# Fitting a nanobody to a plasmid stabilization protein

This site posed a problem of mixed chemistry. Exposed phenylalanines and leucines offered greasy surface to bury, but they lay among acidic and basic side chains that need water or a polar partner. A binder had to cover the first kind without stranding the second.

The target was a plasmid stabilization system protein from Methanomicrobiaceae: MAFRLSYSSSARHALKKIPREISLRLVSELKSLAEEKDPAFFLKNLHGFDNPPLYSLRIGRYRAVMSVLDDVMIIHVIEIGHRSSVYRRF

The starting nanobody (VHH) was: QVQLVESGGGLVQAEGSLRLSCLVSGDFGIIISMGWYRQAPGKQREFVARIIRGGGIEYADSVRGRFTISKDNSKKTLYLQMGSLQPEDTAVYYCRLESDGDYWGQGTQVTVSS

This is the structural model for those sequences.
């Protein structure tokens, strides 16, 4: 069963603002991951979040931060590099 | 500076079991594959098991049915559960990550005695 892919309003906004080639790569990679049996296998755990864990995917200088729950991948934030608004939200 | 740190090796009797762990840390891109390789004295390093994006789980024929590869997503750890161990499984076991680069751990020794 494929995972459903869900983007937060913040993530949708970011996809419109970041370089087009990065946005296309991110969406393509996320769709491919959603087809995996266990997408979290292929993702880096985000430091400081273990219960429940958050995951990240890096493309160029950007990263997408997400949850993988049951049958849905929720993309919470897309942002530059090591700086993450996720620590302010969670 | 990606780091892979293996643990869980040791001395075990034939037919015994061990679970190897590989803690992965650092700044790496999307994972293409993660897996285990081994090298016995005087032999070339050989494939044992891996998880491949788009390709599922693969095992070397010599370990299929006895070894199980898995990952604990919450603990950032790759495992190799080794059952029905035989003296021929004696080797240094290495964790490997293929991502934006090709990364290896330093290895952990597994010794299976008769």
């Amino acid at each position: 069963m494929a995972f459903r892919l869900s983007y937060s309003s913040s993530a949708r906004h970011a996809l419109k603002k970041i370089p087009r080639e990065i946005s296309l790569r991110l969406v393509s990679e996320l769709k491919s991951l959603a087809e995996e049996k266990d997408p979290a296998f292929f993702l880096k755990n985000l430091h400081g979040f273990d219960n429940p864990p958050l995951y990240s995917l890096r493309i160029g200088r950007y990263r997408a931060v997400m949850s993988v729950l049951d049958d849905v991948m929720i993309i919470h934030v897309i942002e530059i590099g090591h700086r993450s608004s996720v620590y302010r939200r969670f | 500076q990606v780091q892979l740190v293996e643990s869980g090796g040791g001395l075990v009797q034939a037919e015994g079991s061990l679970r190897l762990s590989c803690l992965v840390s650092g700044d790496f891109g999307i994972i293409i594959s993660m897996g285990w390789y081994r090298q016995a004295p005087g032999k070339q390093r050989e494939f044992v098991a891996r998880i491949i994006r788009g390709g599922g789980i693969e095992y070397a024929d010599s370990v299929r049915g006895r070894f199980t590869i898995s990952k604990d997503n919450s603990k950032k750890t790759l495992y190799l559960q080794m059952g029905s161990l035989q003296p021929e499984d004696t080797a240094v076991y290495y964790c490997r990550l293929e991502s934006d680069g090709d990364y290896w751990g330093q290895g952990t020794q597994v010794t299976v005695s008769s």

Nothing was measured in a lab; a computer model predicted both the structures and the effect of each swap. Residues are numbered sequentially along each chain, without an antibody numbering scheme. Every step was compared with the baseline, meaning the best design up to that point.

## The CDR1 and CDR2 loops

The first step changed the binder's phenylalanine 28 to leucine, and according to the prediction, the variant bound worse than the baseline. Phe28, in CDR1, had rested against the target's Lys44, whose long hydrocarbon stem can lie along an aromatic face. The leucine variant had no reliable pose, so its contacts could not be read. The baseline stayed as it was.

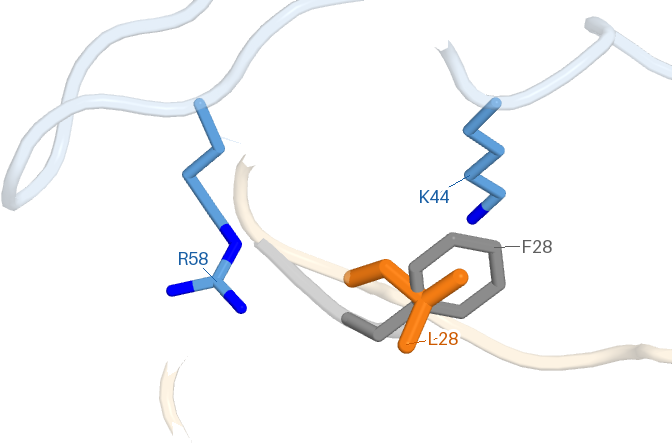
Phenylalanine 28 to leucine near the target's Lys44 and Arg58, with the old side chain gray, the new one orange and target residues blue. Only one of the repeated predictions is pictured each time, with dashes for its possible hydrogen bonds; a bond that most other predictions lack is treated as absent in the text.

When arginine 53 to serine was introduced in CDR2, the computed verdict was a severe impairment. The arginine had formed a salt bridge with the target's Glu29, hydrogen-bonded to Ser32 and leaned on Leu33 and Phe42. Serine has neither the charge nor the reach for that combination, which may be why the model could not place this variant with confidence. Arg53 was retained.

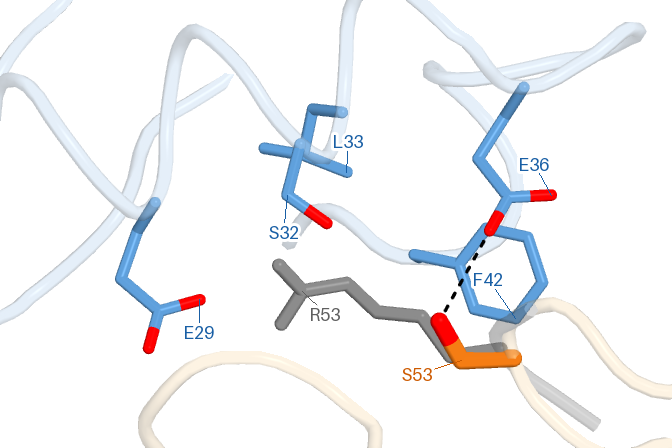
Arginine 53 to serine, with the target's Glu29, Ser32, Leu33, Glu36 and Phe42.

Changing the binder's glycine 29 to serine seemed to help predicted binding. Glycine had only grazed the target's Arg58, and serine brushed both Leu57 and Arg58. Elsewhere, the binder's Ile30 gained contact with the target's Phe42, and framework Leu78 with Phe41. Serine allows fewer backbone conformations than glycine, so it may have steadied CDR1. This became the baseline.

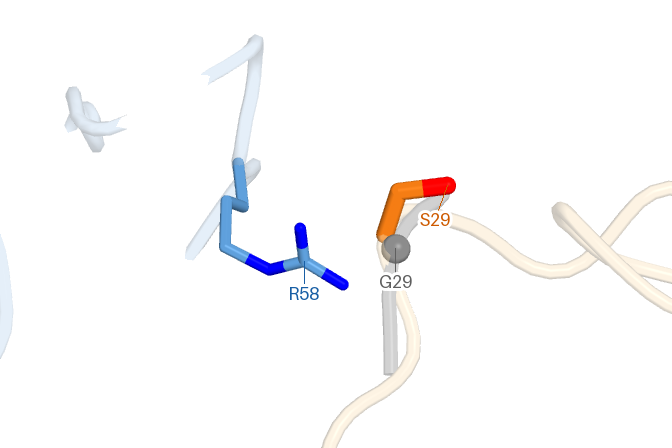
Glycine 29 to serine beside the target's Arg58.

Next came isoleucine 32 to asparagine, also in CDR1, and the model had this variant binding better than the baseline. The isoleucine had scarcely reached the target's Phe42, and asparagine made no lasting contact with the target, so the contacts did not explain the gain. A polar group may simply have suited a little-buried position. Asn32 was carried forward alongside Ser29.

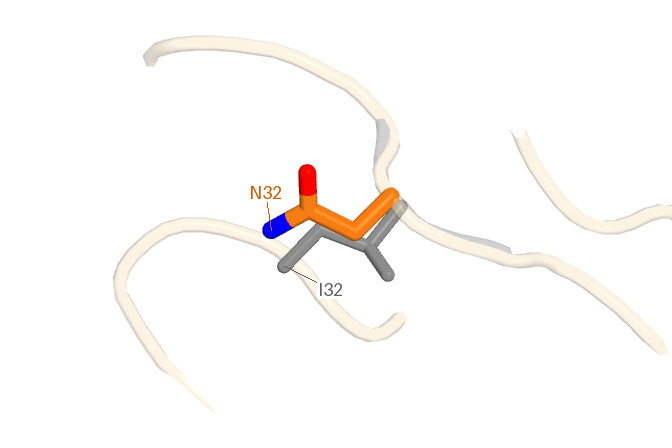
Isoleucine 32 to asparagine, with no target residue close enough to draw.

## CDR1 along the target's loop and strand

With phenylalanine 28 to isoleucine, the predicted result was a large loss of binding. Where the ring had packed against the target's Lys44, isoleucine merely skimmed Lys44 and Arg58. The binder's Ile31 also lost the target's Phe41, and framework Lys76 lost hydrogen bonds to Asn45 and the Ala40 backbone. Greasiness alone was apparently no substitute for a broad, flat ring, and Phe28 stayed.

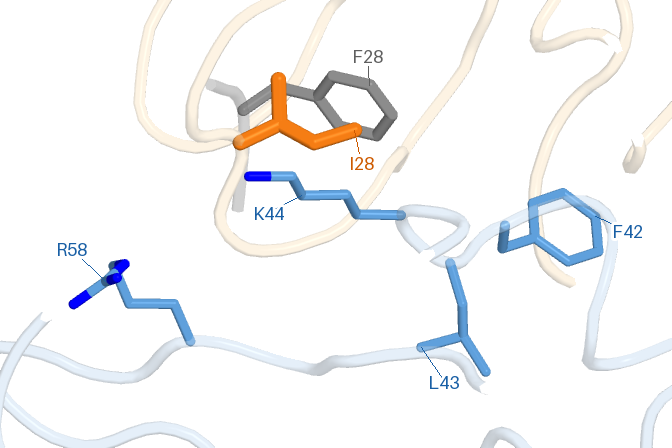
Phenylalanine 28 to isoleucine, with the target's Phe42, Leu43, Lys44 and Arg58.

Reverting the binder's serine 29 to glycine appeared to hurt in the model. In the current baseline, serine sat against the target's Arg58, while glycine hardly met it. Framework Lys71 also lost its packing on the target's Asp38. This agreed with the earlier comparison and showed that serine was still preferred with Asn32 present, so it was kept.

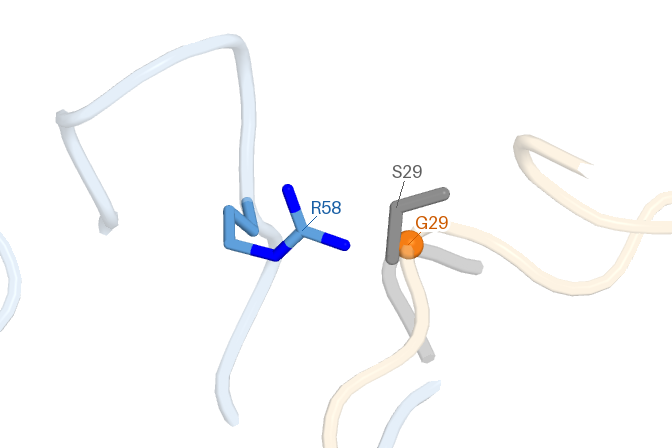
Serine 29 to glycine next to the target's Arg58.

Isoleucine 30 to threonine gave a variant predicted to bind less well than the baseline. This CDR1 isoleucine had covered a hydrophobic patch formed by the target's Leu33, Phe42 and Leu57, and threonine reached only Leu57. The binder's Arg53 picked up Leu33, but Ser29 lost its packing on the target's Arg58. A smaller side chain bearing a hydroxyl was probably a poor match for such oily surroundings. The swap was dropped.

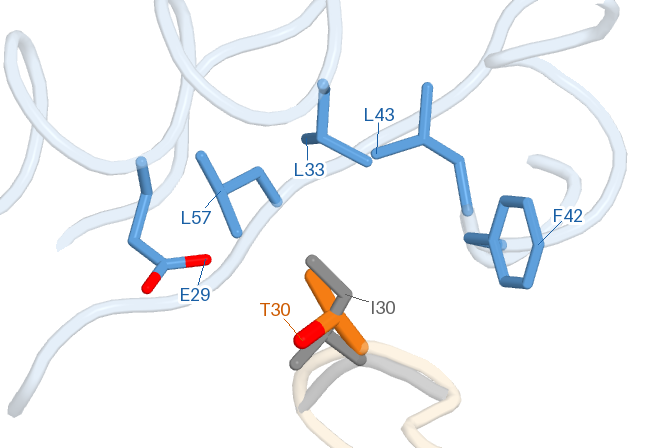
Isoleucine 30 to threonine among the target's Glu29, Leu33, Phe42, Leu43 and Leu57.

Once methionine 34 to leucine was introduced at the end of CDR1, the computed verdict was an improvement. Both side chains packed against the target's Phe41. The new contacts lay further back along the loop, where the binder's Asp27 gained a backbone hydrogen bond to the target's Arg58 and Phe28 reached Leu43. Leucine is less flexible than methionine and may have seated the loop better. Leu34 joined Ser29 and Asn32 in the baseline.

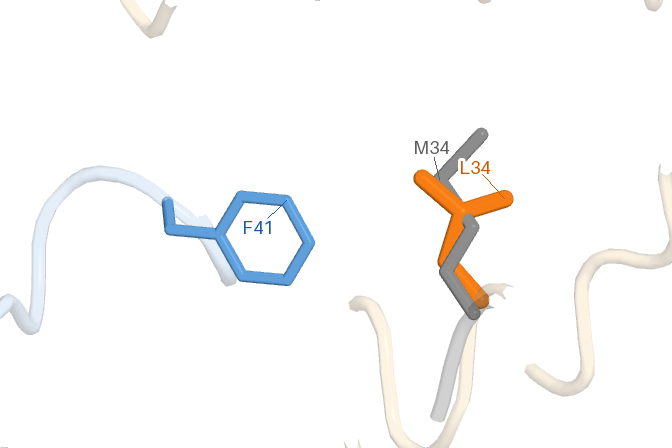
Methionine 34 to leucine against the target's Phe41.

## The CDR2 rim and the aromatic contacts

Swapping isoleucine 52 to valine seemed to do nothing to predicted binding. Either side chain at this CDR2 position made only glancing contact with the target's Phe42, so removing a methyl group probably gave up little buried surface. The baseline was unchanged.

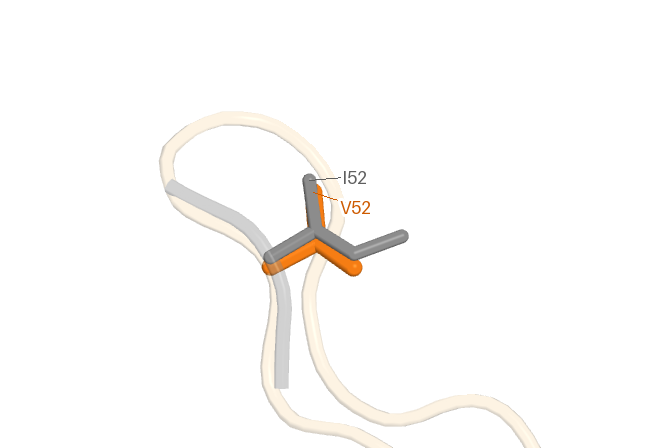
Isoleucine 52 to valine, with no target residue near enough to show.

According to the prediction, glycine 55 to arginine left binding about level with the baseline. Neither residue at this CDR2 position held a steady contact with the target. The large charged group presumably stayed in solvent, and it was not adopted.

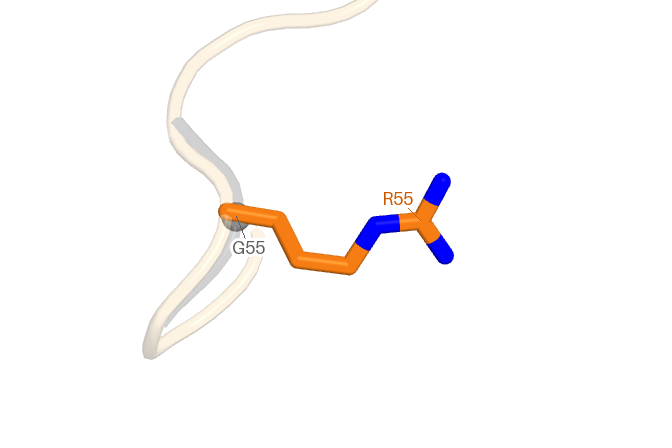
Glycine 55 to arginine, with no target residue within drawing range.

When phenylalanine 28 to leucine was tried on the updated baseline, the modelled outcome was a large impairment. This time the contacts could be read: the ring had spanned the target's Leu43 and Lys44, whereas leucine kept only Lys44. In the framework, Ser74 lost its backbone hydrogen bond to the target's Asn45, and Leu78 lost Phe41. As with isoleucine, a smaller aliphatic group seemed to loosen contacts well beyond its own. Phe28 remained.

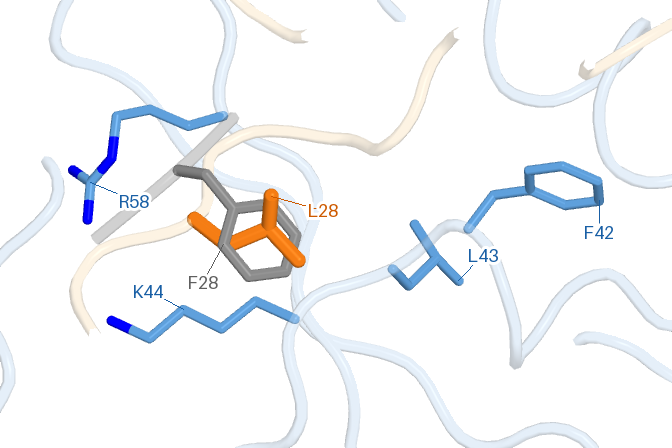
Phenylalanine 28 to leucine, with the target's Phe42, Leu43, Lys44 and Arg58.

Changing isoleucine 31 to phenylalanine looked very damaging to predicted binding. Both residues packed on the target's Phe41 and Phe42 and made a backbone-to-backbone hydrogen bond with Phe42. Around them, the binder's Ser29 gained a hydrogen bond to the target's Arg58 backbone, Ile30 reached Leu43, and Arg53 reached Glu36. However, the binder's Asp27 lost its backbone bond to Arg58, and Asn73 and Ser74 lost theirs to Asn45. The bulkier ring may have shifted the whole fit, and it was rejected.

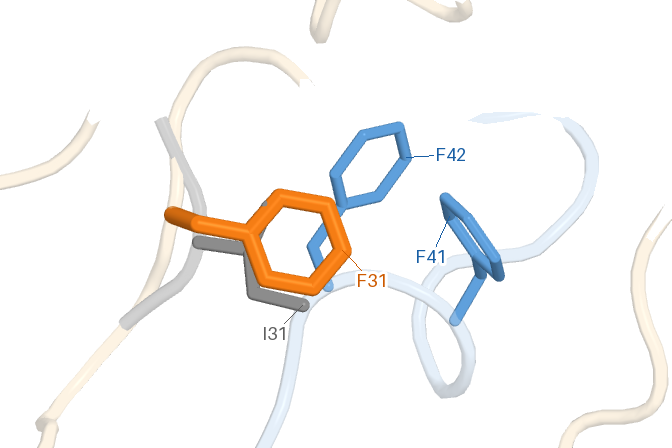
Isoleucine 31 to phenylalanine against the target's Phe41 and Phe42.

The isoleucine 52 to threonine variant was predicted to bind much like the baseline. Threonine just skirted the target's Phe42, as isoleucine had, and the neighbouring Arg53 gained contact with the target's Glu36. A hydroxyl was thus tolerated here, unlike at position 30, probably because this side chain contributed so little packing. Ile52 stayed.

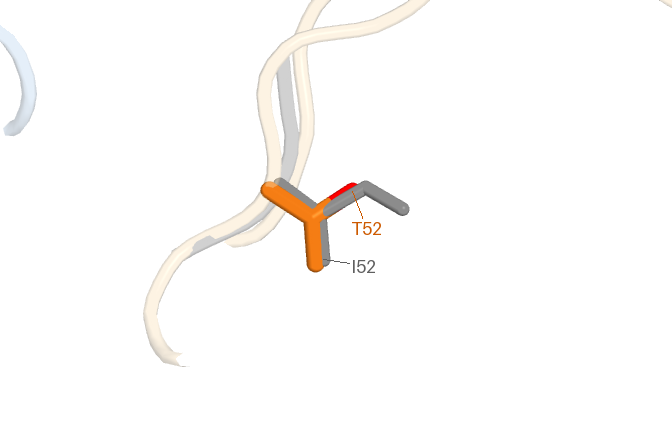
Isoleucine 52 to threonine, with no target residue close enough to appear.

## The target's helix and neighbouring strand

With glycine 54 to arginine in CDR2, the computed verdict was no real change. The backbone hydrogen bond to the target's Glu36 survived, and the new side chain added a hydrogen bond to Ser32. An exposed bond like this competes with water and requires ordering a flexible side chain, which may have cancelled its value. Gly54 was left in place.

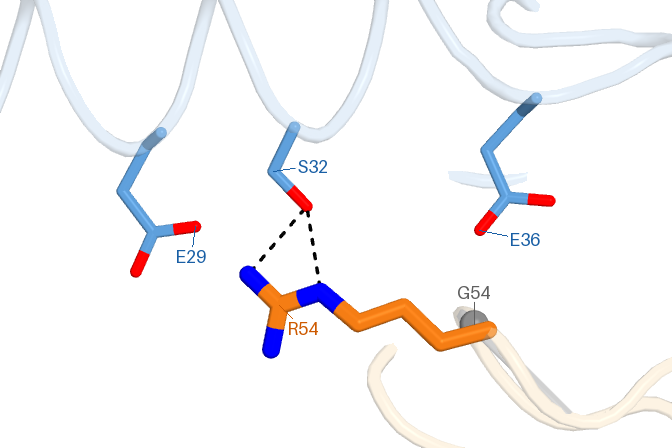
Glycine 54 to arginine, with the target's Glu29, Ser32 and Glu36.

Swapping isoleucine 30 to phenylalanine appeared to make little difference in the model. The ring kept the target's Leu57 but gave up Leu33 and Phe42. The binder's Arg53 took up Leu33, while Gly26 and Ser29 gained hydrogen bonds to the target's Lys44 and Arg58, respectively. Against that, Phe28 lost the target's Leu43, and Asp100 in CDR3 lost its salt bridge to Arg58.

Threonine had given up the same direct contacts and fared worse, which suggested that hydrophobic bulk mattered more here than the exact partners. The baseline kept Ile30.

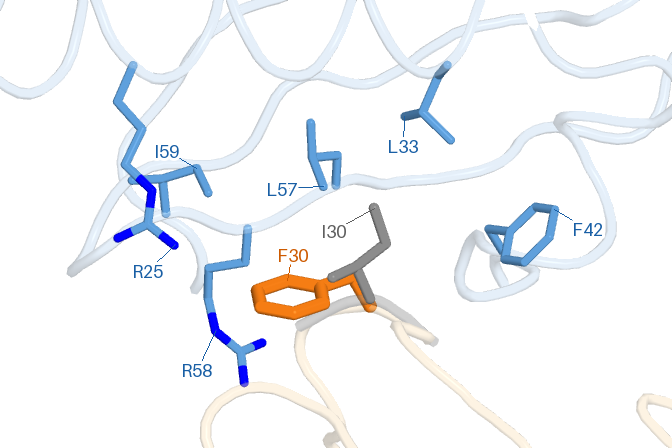
Isoleucine 30 to phenylalanine among the target's Arg25, Leu33, Phe42, Leu57, Arg58 and Ile59.

The prediction for the binder's serine 29 to arginine was better binding than the baseline. Serine had packed on the target's Arg58 and shared a backbone-to-backbone hydrogen bond with it. Arginine kept the packing, hydrogen-bonded to the Arg58 backbone and reached the target's Glu29 to form a salt bridge. The binder's Asp27 also gained packing on the target's Lys44. Unlike the arginines tried at positions 54 and 55, this one paired with an opposite charge, a likely source of the gain. It became the baseline.

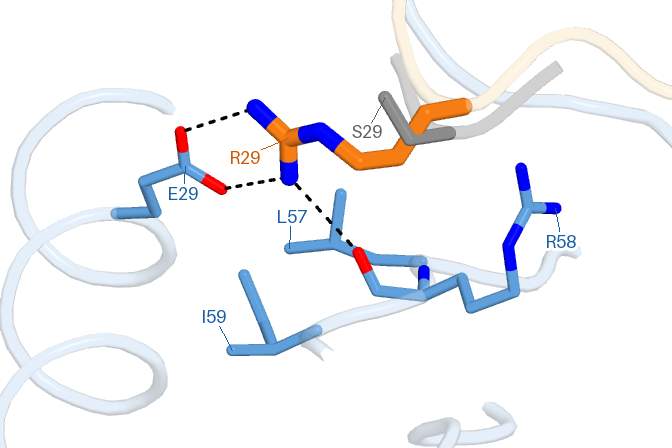
Serine 29 to arginine, with the target's Glu29, Leu57, Arg58 and Ile59.

When isoleucine 31 to phenylalanine was introduced with Arg29 present, the predicted verdict was again a severe impairment. Packing on the target's Phe41 and Phe42 persisted, as did the backbone bond to Phe42. The binder's Asp27 traded packing on the target's Lys44 for a salt bridge, Ile30 reached Leu43, and Lys76 lost its hydrogen bond to the Phe41 backbone. These shifts hardly explained so large a drop, though crowding by the ring would fit both attempts. Ile31 was kept.

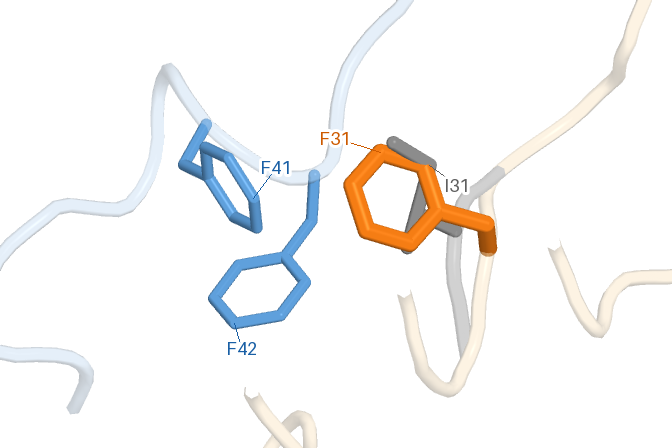
Isoleucine 31 to phenylalanine beside the target's Phe41 and Phe42.

## What this target wants from a binder

The best design combined glycine 29 to arginine, isoleucine 32 to asparagine and methionine 34 to leucine. It was predicted to bind far better than the starting nanobody, with a confidently modelled interface.

Its sequence was: QVQLVESGGGLVQAEGSLRLSCLVSGDFRIINSLGWYRQAPGKQREFVARIIRGGGIEYADSVRGRFTISKDNSKKTLYLQMGSLQPEDTAVYYCRLESDGDYWGQGTQVTVSS

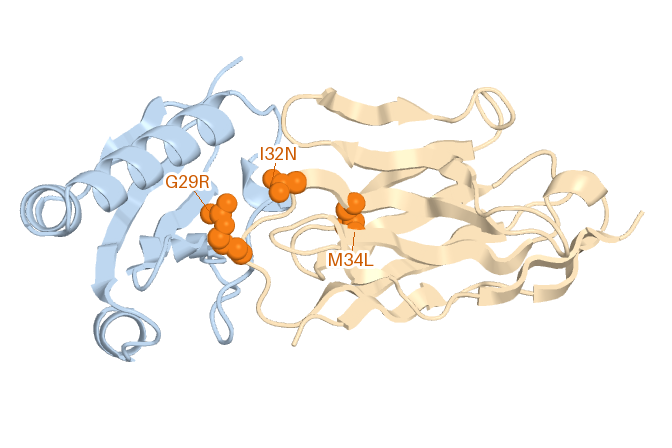
The whole final complex, with the target pale blue, the binder pale orange and side chains that differ from the start as orange spheres.

The predictions favored hydrophobic cover for the target's Phe41 and Phe42, supplied by the binder's Ile30, Ile31, Leu34, Ile51 and Leu78. Shape mattered: position 28 did best with an aromatic ring across the target's Leu43 and Lys44, position 31 with isoleucine, and position 34 with leucine. Position 30 accepted either isoleucine or phenylalanine.

Around that core, they favored arginine at binder position 29, paired with the target's Glu29, and polar asparagine at position 32. Arg53 also appeared important, although in the best design it was seen only packing on the target's Phe42. The binder's Asp27 paired with the target's Arg58, and framework residues Lys71, Asn73, Ser74 and Lys76 made polar contacts along the stretch from Asp38 to Asn45, though none of these was tested by a swap.

The predictions argued against leucine or isoleucine at binder position 28, glycine at 29, threonine at 30, phenylalanine at 31 and serine at 53. Positions 52, 54 and 55 tolerated the swaps tried but gained nothing. Added charge was favored only where it found an opposite charge on the target.